We start with a 63-residue minibinder, modelled against a Knr4/Smi1-like domain-containing protein from Flavobacteriaceae.

Here is the target: MGKKYMKVFDELRKAGIDSKDIEELEKFYGEERFIRGRDGFIAVEDKDFEGMQDFFNDYTLFNDLKVILTDENSNYWCVFVGGARKGMVCHLDHEEQDQQQPRFKSISRLLEVIEQHKEAYDFYELKELSENVFDFPSKTLEDFQGRKQIIEQLYQEIDNLDTEDESYDQSRSSHIYSIIVLSIASEVDAHIKPFLDDEDDYVKEFAETAMKFWRGEIVTF

And here is the starting binder: MSRERIEEALELLREAARAGASEEELEELFEYLAENYPDPDNPVEDFQLYFLYEYHIRPLRRR

Backbone model:
């Protein structure tokens, strides 16, 4: 792997991300980083990493995120390096930047799904598959160790948000979306339905979409 | 460099908002600027423009 791809790995190691996940990402970068026209899961060069992370550092909304893959259309796969979601992976769309709900439990899980579904060009095509391929949301999600504590910590992080912060509404919705997708079937009444009456219309809409998922009307969200 | 182009786009949006552009007019201007001002060789700029519009320009019309 060339010098153009060192900073992402330095930062992941510094943050204490699982070394096995980092090694698998390094291998992926070495194999696919310059294949144009294959798909939109592309290695992030140091210059792009630095630019995006400089921007992220200016805002609370992005405090815990490090970019790890790009589609070269201004969207990024990110790993959480702090907070309740540490180690989990989300897909950050530049037009909906609070949509930070985890999609995968780990970098390794993201990479596994990319390799299993070579027919999908990018995140958006993964969403259009006839089956749900994401770890979250999932109707078959088992109560893995620590899941409930993660949800409890997300609620605590919401309570600790500075309501005067310019990105407060988006930081709040990012946390709520994460609580919703981490919920299992027995938790719909506790962790999804209360948000159907939320004062933030975006949160309300997301909760309504989650209810469609649990009713079997949509495959994923 | 890249931030200078984004700041120019934001200033055009601020001027329109303060001159009384409707919300529809402002959204149309934003869509035009989002297609034309970000450097296509710097994908970070799209991300920056959408974030800064939402949090720094759009609220000017709601006052």
């Amino acid at each position: 792997m060339g010098k153009k791809y060192m900073k992402v790995f330095d930062e992941l190691r510094k943050a204490g991300i699982d070394s096995k996940d980092i090694e698998e990402l390094e291998k992926f970068y070495g194999e696919e980083r310059f294949i144009r026209g294959r798909d939109g899961f592309i290695a992030v060069e140091d210059k792009d990493f630095e630019g995006m992370q400089d921007f992220f550092n200016d805002y609370t909304l992005f405090n815990d995120l490090k970019v790890i893959l790009t589609d070269e259309n201004s969207n990024y796969w990110c790993v959480f390096v702090g907070g309740a979601r540490k180690g989990m992976v989300c897909h950050l769309d530049h037009e909906e930047q609070d949509q930070q709900q985890p999609r995968f439990k780990s970098i390794s899980r993201l990479l596994e799904v990319i390799e299993q579904h070579k027919e999908a060009y990018d995140f958006y095509e993964l969403k259009e598959l006839s089956e749900n391929v994401f770890d979250f949301p999932s109707k078959t999600l088992e109560d893995f160790q620590g899941r409930k504590q993660i949800i409890e910590q997300l609620y605590q992080e919401i309570d600790n948000l500075d309501t005067e912060d310019e990105s407060y509404d988006q930081s709040r919705s990012s946390h709520i979306y994460s609580i919703i997708v981490l919920s299992i079937a027995s938790e719909v009444d506790a962790h999804i339905k209360p948000f159907l009456d939320d004062e933030d219309d975006y949160v309300k809409e997301f909760a309504e979409t989650a209810m469609k998922f649990w009713r079997g009307e949509i495959v994923t969200f | 460099m890249s931030r200078e182009r984004i700041e120019e786009a934001l200033e055009l949006l601020r001027e329109a908002a303060r001159a009384g552009a409707s919300e529809e007019e402002l959204e149309e201007l934003f869509e035009y600027l989002a297609e034309n001002y970000p450097d296509p060789d710097n994908p970070v700029e799209d991300f920056q423009l959408y974030f800064l519009y939402e949090y720094h320009i759009r609220p000017l019309r709601r006052r």

The structures I describe, and every effect on binding, come from computational prediction rather than laboratory measurement.

The binder rests on the target through its third helix. Its F47 sits among the target's M52, F55, F56, F62, Y76, L92, H94 and Q97, a largely hydrophobic pocket, and one turn along, its F51 lies against F55, Y59, F62 and Q97. Around them, the binder's P43 and D46 hydrogen-bond to the target's S74, V44 meets G51 and M52, Q48 meets F55, Y50 covers H94 and E95, and Y55 hydrogen-bonds to Q170. Every mutation is made in the binder, on the running best.

Trial 1 changes F to Y at position 51, and predicted recognition of the target is about equal to that of the starting design. The ring keeps the target's F55, Y59 and F62, loses Q97, and gains hydrogen bonds to E166 and S167. Perhaps those bonds only repay the cost of taking a hydroxyl out of water. We keep phenylalanine.

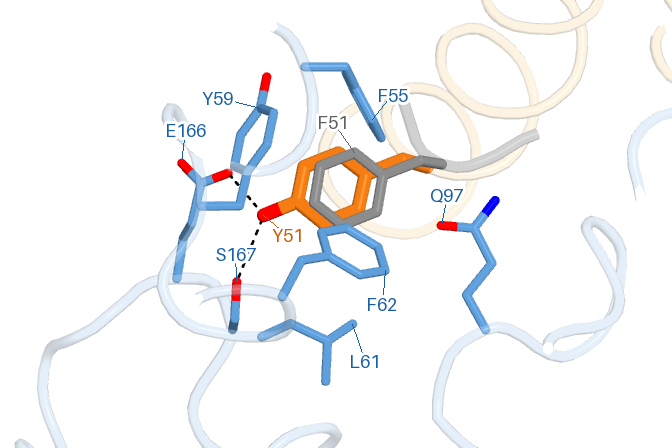
F to Y at position 51 near the target's F55, Y59, F62, E166 and S167, with the old side chain gray, the new one orange and target residues blue. These views use one predicted model apiece and draw its polar contacts as dashes; only those that persist from model to model count as bonds in the text.

In trial 2, R to E at position 3 is expected to leave the complex essentially unchanged. Neither side chain makes steady contact with the target from this loop, which probably explains why even reversing the charge matters so little.

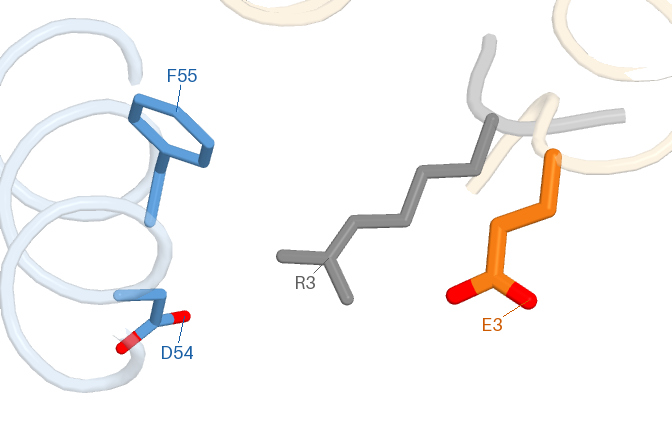
R to E at position 3, with the target's D54 and F55.

Trial 3 tests F to K at position 47, and the computed verdict is detrimental. Phenylalanine fills the pocket lined by the target's M52, F55, F56 and F62, whereas the lysine variant has no reliable placement. Presumably a flexible, charged chain is a poor substitute for a ring in such oily surroundings.

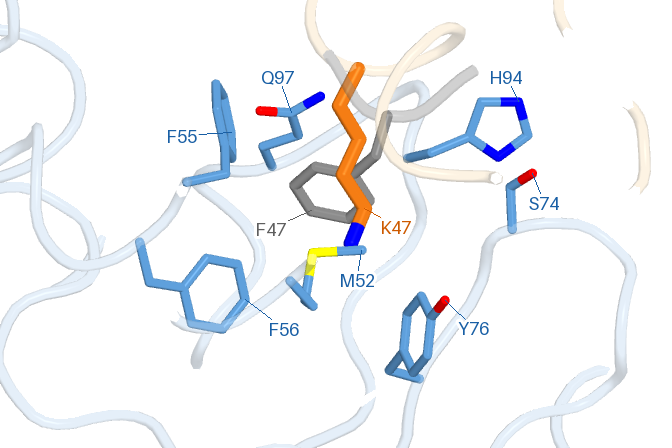
F to K at position 47, laid onto the earlier pose, among the target's M52, F55, F56, Y76 and H94.

With R to E at position 58, trial 4, predicted recognition is poorer than in the running best. The arginine only grazes the target's Y202, yet the variant cannot be placed with confidence. That light contact hardly explains the loss, but the target's neighbouring E199, D200 and D201 may repel a glutamate.

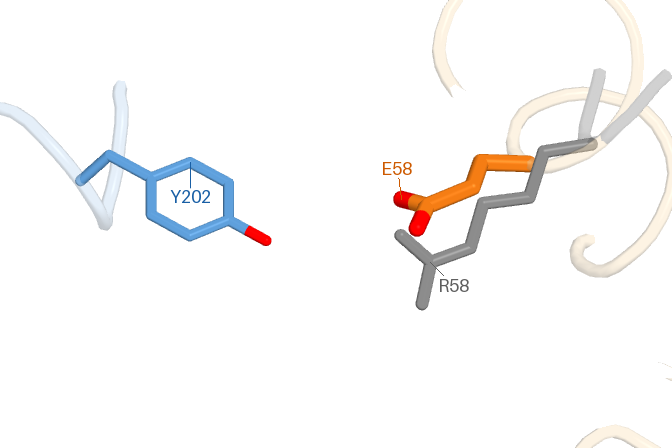
R to E at position 58, beside the target's Y202.

In trial 5, F to L at position 51 is expected to weaken the complex greatly. The ring lies against the target's aromatic F55, Y59 and F62, and with leucine no dependable binding mode emerges. Leucine is hydrophobic too, so the difference may lie in how its shape fits this surface.

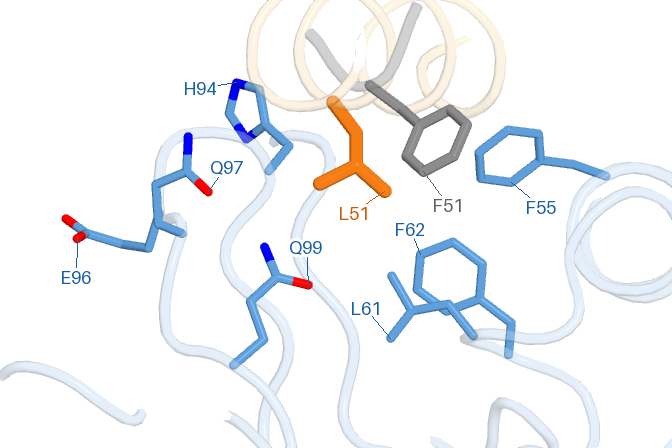
F to L at position 51, with the target's F55, L61, F62 and Q97.

Trial 6 combines F to Y at position 47 with F to W at position 51, and the prediction is unfavorable. Both positions stay aromatic, but the contacts with the target's F55 and F62 give way to an uncertain pose. A buried hydroxyl or an oversized ring could be responsible, and we cannot separate them.

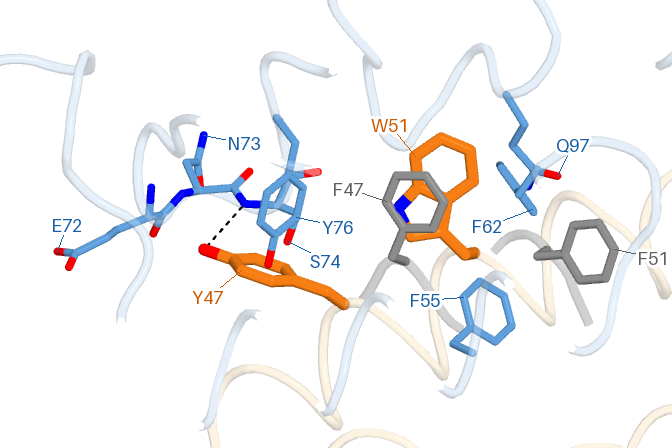
F to Y at position 47 and F to W at position 51, with the target's F55, F62, Y76 and Q97.

Trial 7 pairs Q to E at position 48 with Y to L at position 50, and modelled recognition falls below the running best. The original residues touch the target's F55 and its H94 and E95, respectively, while the variant finds no convincing position. A charge beside F55 may be costly, though either mutation could be the cause.

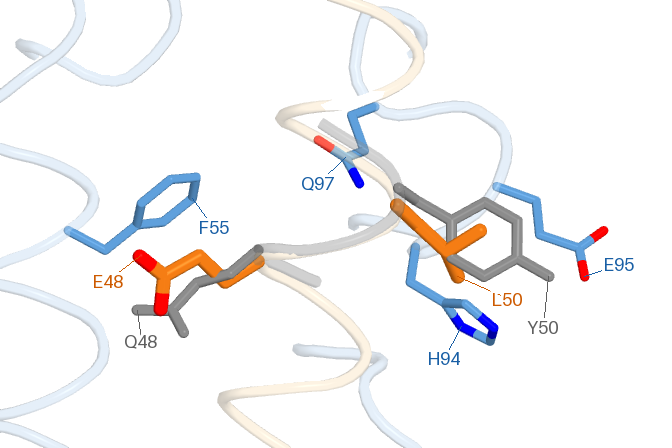
Q to E at position 48 and Y to L at position 50, with the target's F55, H94 and E95.

In trial 8, V to E at position 44 is expected to leave the complex much as it is. Glutamate keeps the target's M52, loses G51 and comes close to the like-charged D48. Elsewhere, the binder's R58 settles against Y202. Small gains and losses may cancel, and valine stays.

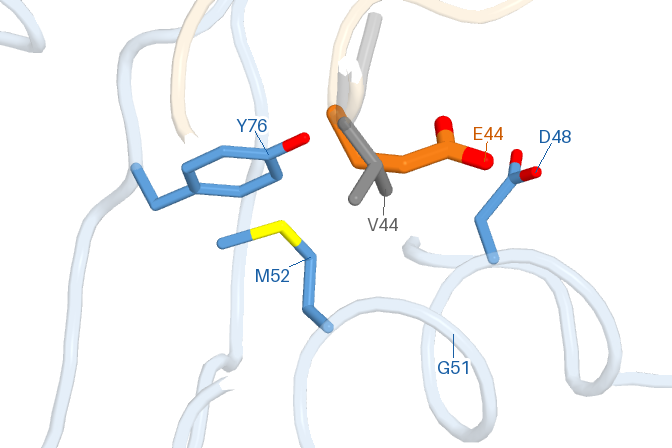
V to E at position 44, with the target's D48, G51 and M52.

Trial 9 tests D to N at position 46 with F to L at position 51, and the computed effect is detrimental. The aspartate's hydrogen bond to the target's S74 and the ring's packing are replaced by no trustworthy arrangement. Leucine 51 is already damaging alone, so we learn little about asparagine.

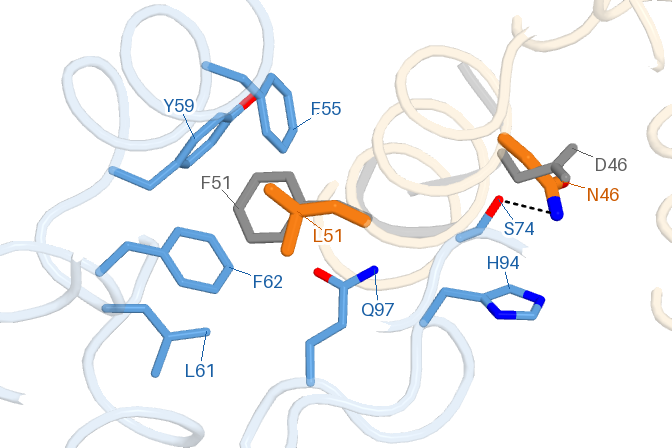
D to N at position 46 and F to L at position 51, with the target's F55, Y59, F62, S74 and H94.

Trial 10 brings V to D at position 44, D to Y at position 46, Y to N at position 50 and F to I at position 51. Predicted recognition roughly matches the running best, which stays. D44 hydrogen-bonds to the target's Y76 but sits near D48, Y46 keeps H94 without the S74 bond, and N50 only brushes H94 and Q97. The binder's P43 and L52 gain packing while F47 loses some. Notice that I51 keeps the phenylalanine's partners, so a ring is not indispensable there, at least in this company. The contacts do not explain why leucine fares differently.

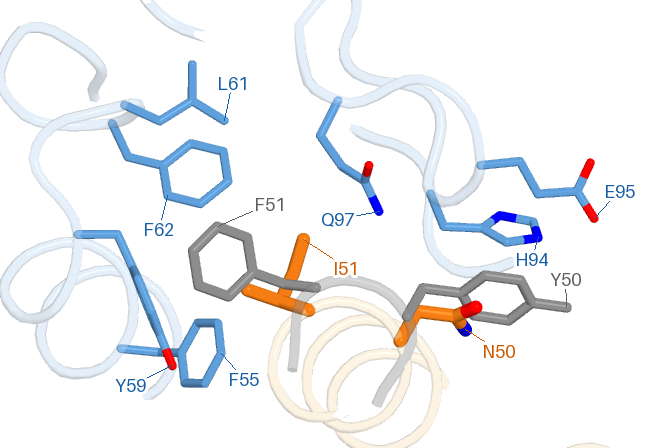
F to I at position 51 and Y to N at position 50, with the target's F55, Y59, F62, H94 and Q97.

In trial 11, R to H at position 3 is expected to make no real difference to the complex. Histidine, like arginine, has no lasting contact with the target, consistent with a loop position that contributes little.

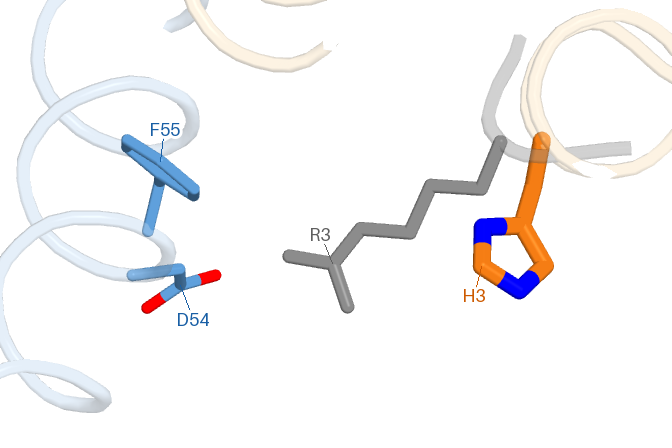
R to H at position 3, with the target's D54 and F55.

Trial 12 takes Y to K at position 50 and L to Y at position 52, and the computed verdict goes against it. Y50 covers the target's H94 and E95, and L52 just reaches Y59, but the variant has no well-defined pose. Lysine might seem a natural partner for E95, yet either it or the bulkier residue 52 appears to fit badly.

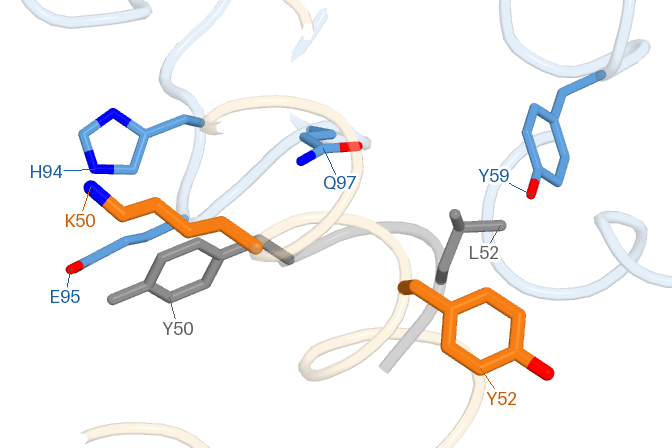
Y to K at position 50 and L to Y at position 52, with the target's Y59, H94 and E95.

In trial 13, with F to Q at position 47 and Y to A at position 55, predicted recognition is poorer than in the running best. The pocket loses its ring, the target's Q170 loses its hydrogen-bond partner, and the placement becomes uncertain. Given the lysine result, I suspect position 47, though both may contribute.

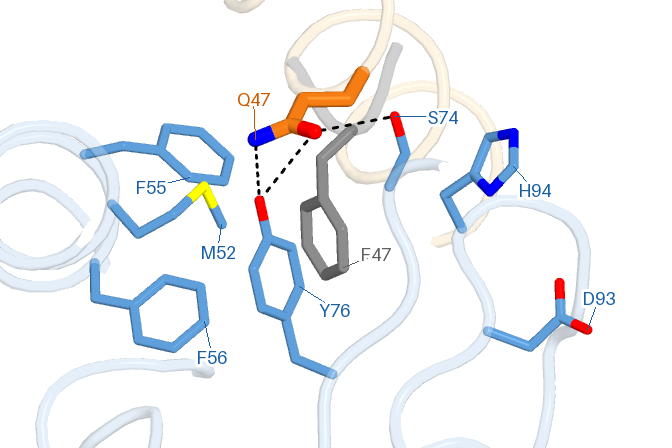
F to Q at position 47, with the target's M52, F55, F56, Y76 and H94.

In trial 14, M to S at position 1 with D to L at position 46 is expected to strengthen the complex. Position 1 has no steady contact either way. Leucine 46 gives up the hydrogen bond to the target's S74 but still packs against S74 and H94. Burying leucine probably costs less than burying aspartate, although the mutations are not tested separately. Both enter the new running best.

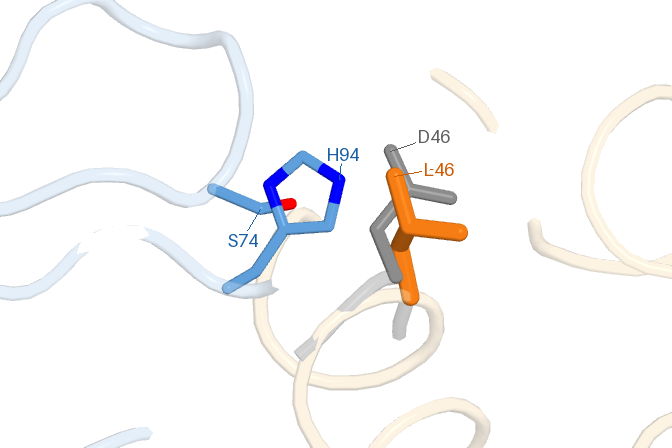
D to L at position 46, against the target's S74 and H94.

Trial 15 tests Q to M at position 48, and the computed verdict is beneficial. The partner is the target's F55 both before and after. Methionine has a similar reach to glutamine without the polar amide, which plausibly suits an aromatic face better. This gain belongs to a single mutation, and we carry it forward.

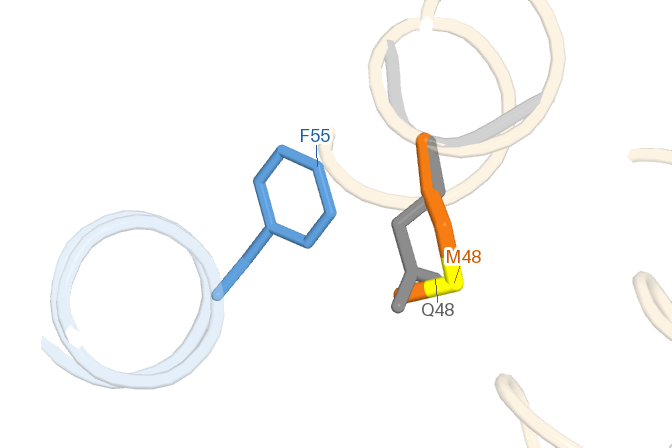
Q to M at position 48, against the target's F55.

Trial 16 combines R to L at position 3, P to K at position 43, L to Y at position 46 and Y to L at position 50. Predicted recognition is far poorer than in the running best, and no pose can be trusted. R3 by now skims the target's D58 and Y59, while the other original residues line S74, H94 and E95. Losing a proline that may shape the start of the helix could matter, and leucine 50 recurs from another losing variant, but no cause is isolated.

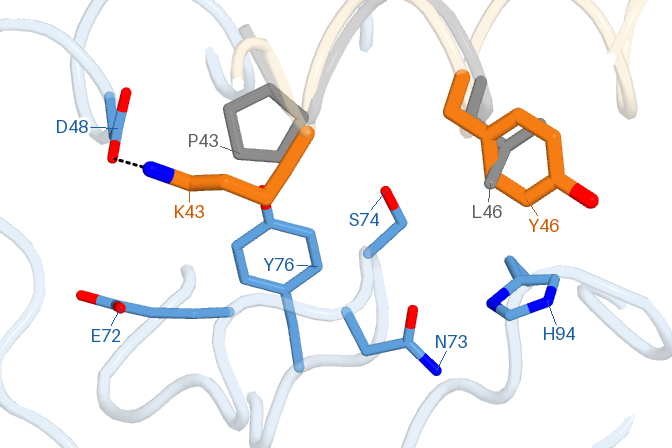
P to K at position 43 and L to Y at position 46, with the target's N73, S74, Y76 and H94.

Trial 17 brings R to S at position 3, Y to S at position 50, L to V at position 52 and Y to L at position 55. Together they are expected to strengthen the complex. S3 makes no steady contact, S50 keeps the target's H94 but releases E95, and V52 still only grazes Y59. Y55, which by now hydrogen-bonds to the backbone of E166, becomes a leucine packed against Y59, E166 and S167. Meanwhile the binder's unchanged R58 gains a salt bridge to D98 and packing on D169 and Q170. Smaller side chains may let the helix settle closer, though none can take individual credit. The whole set joins the running best.

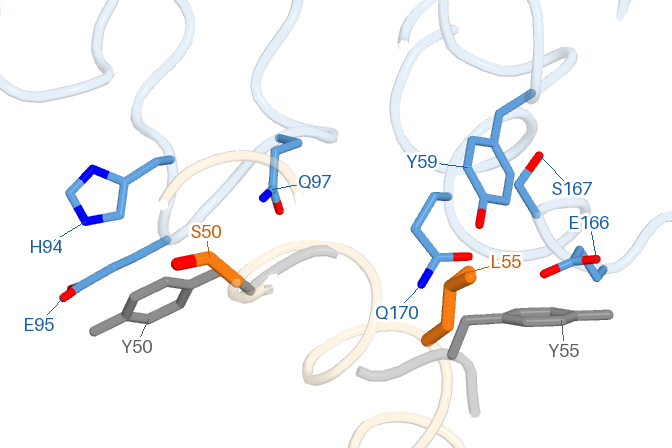
Y to L at position 55 and Y to S at position 50, with the target's Y59, H94, E95, E166 and S167.

Trial 18 tests R to D at position 18 with V to R at position 44, and the computed effect is strongly detrimental. Position 18, in the first helix, stays clear of the target. The binder adopts a different pose, in which residue 44 leaves the target's G51 and M52 for salt bridges with D98 and D200. That is the patch R58 otherwise occupies, so these attractive contacts probably come at the expense of the original fit. We keep neither mutation.

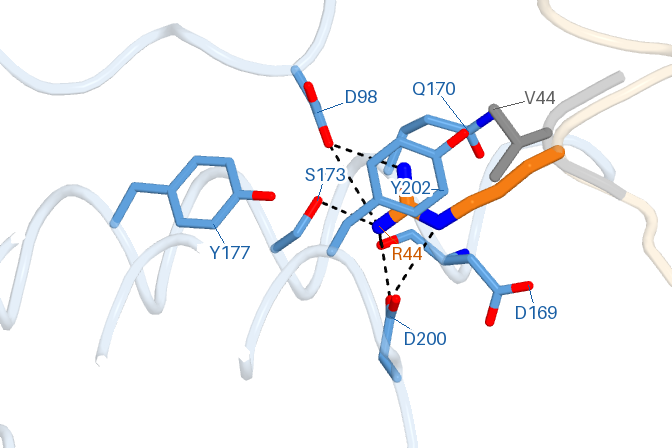
V to R at position 44, with the old binder laid onto the new pose, near the target's D98, D169, D200 and Y202.

The best design overall is therefore the one from trial 17, which is predicted to bind far better than the start, with a confidently modelled interface. It carries S1, S3, L46, M48, S50, V52 and L55.

Here is its sequence: SSSERIEEALELLREAARAGASEEELEELFEYLAENYPDPDNPVELFMLSFVYELHIRPLRRR

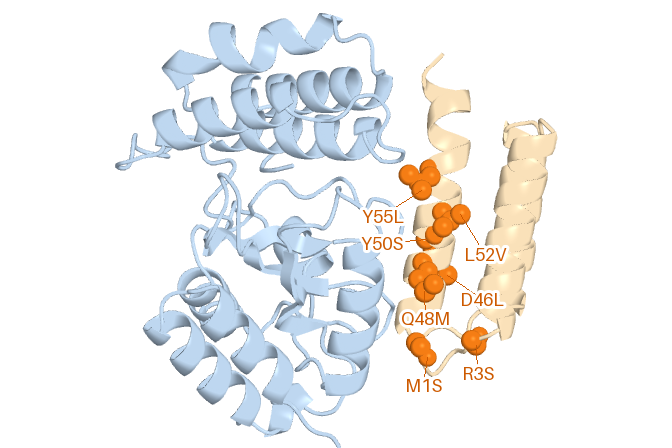
The final complex, with the target pale blue, the binder pale orange and side chains that differ from the start as orange spheres.

So what does this target want? The predictions favor a helix with phenylalanine at position 47, in the hydrophobic pocket, and at position 51, against the target's F55, Y59 and F62. Tyrosine is tolerated at 51, as is isoleucine in one combination. Around that core they favor nonpolar packing: methionine at 48 on F55 and, on evidence from combined mutations, leucines at 46 and 55, with a small serine at 50. At one end of the helix, the binder's P43 and V44 hold the target's S74, G51 and M52. At the other, positive charge suits an acidic patch, with the binder's R58 pairing with D98 and D200, and its R62 with D169.

The predictions argue against lysine at 47, leucine at 51 and glutamate at 58. Less directly, they discourage other polar replacements at 47, leucine or lysine at 50, and an arginine at 44 that may draw the binder into another pose.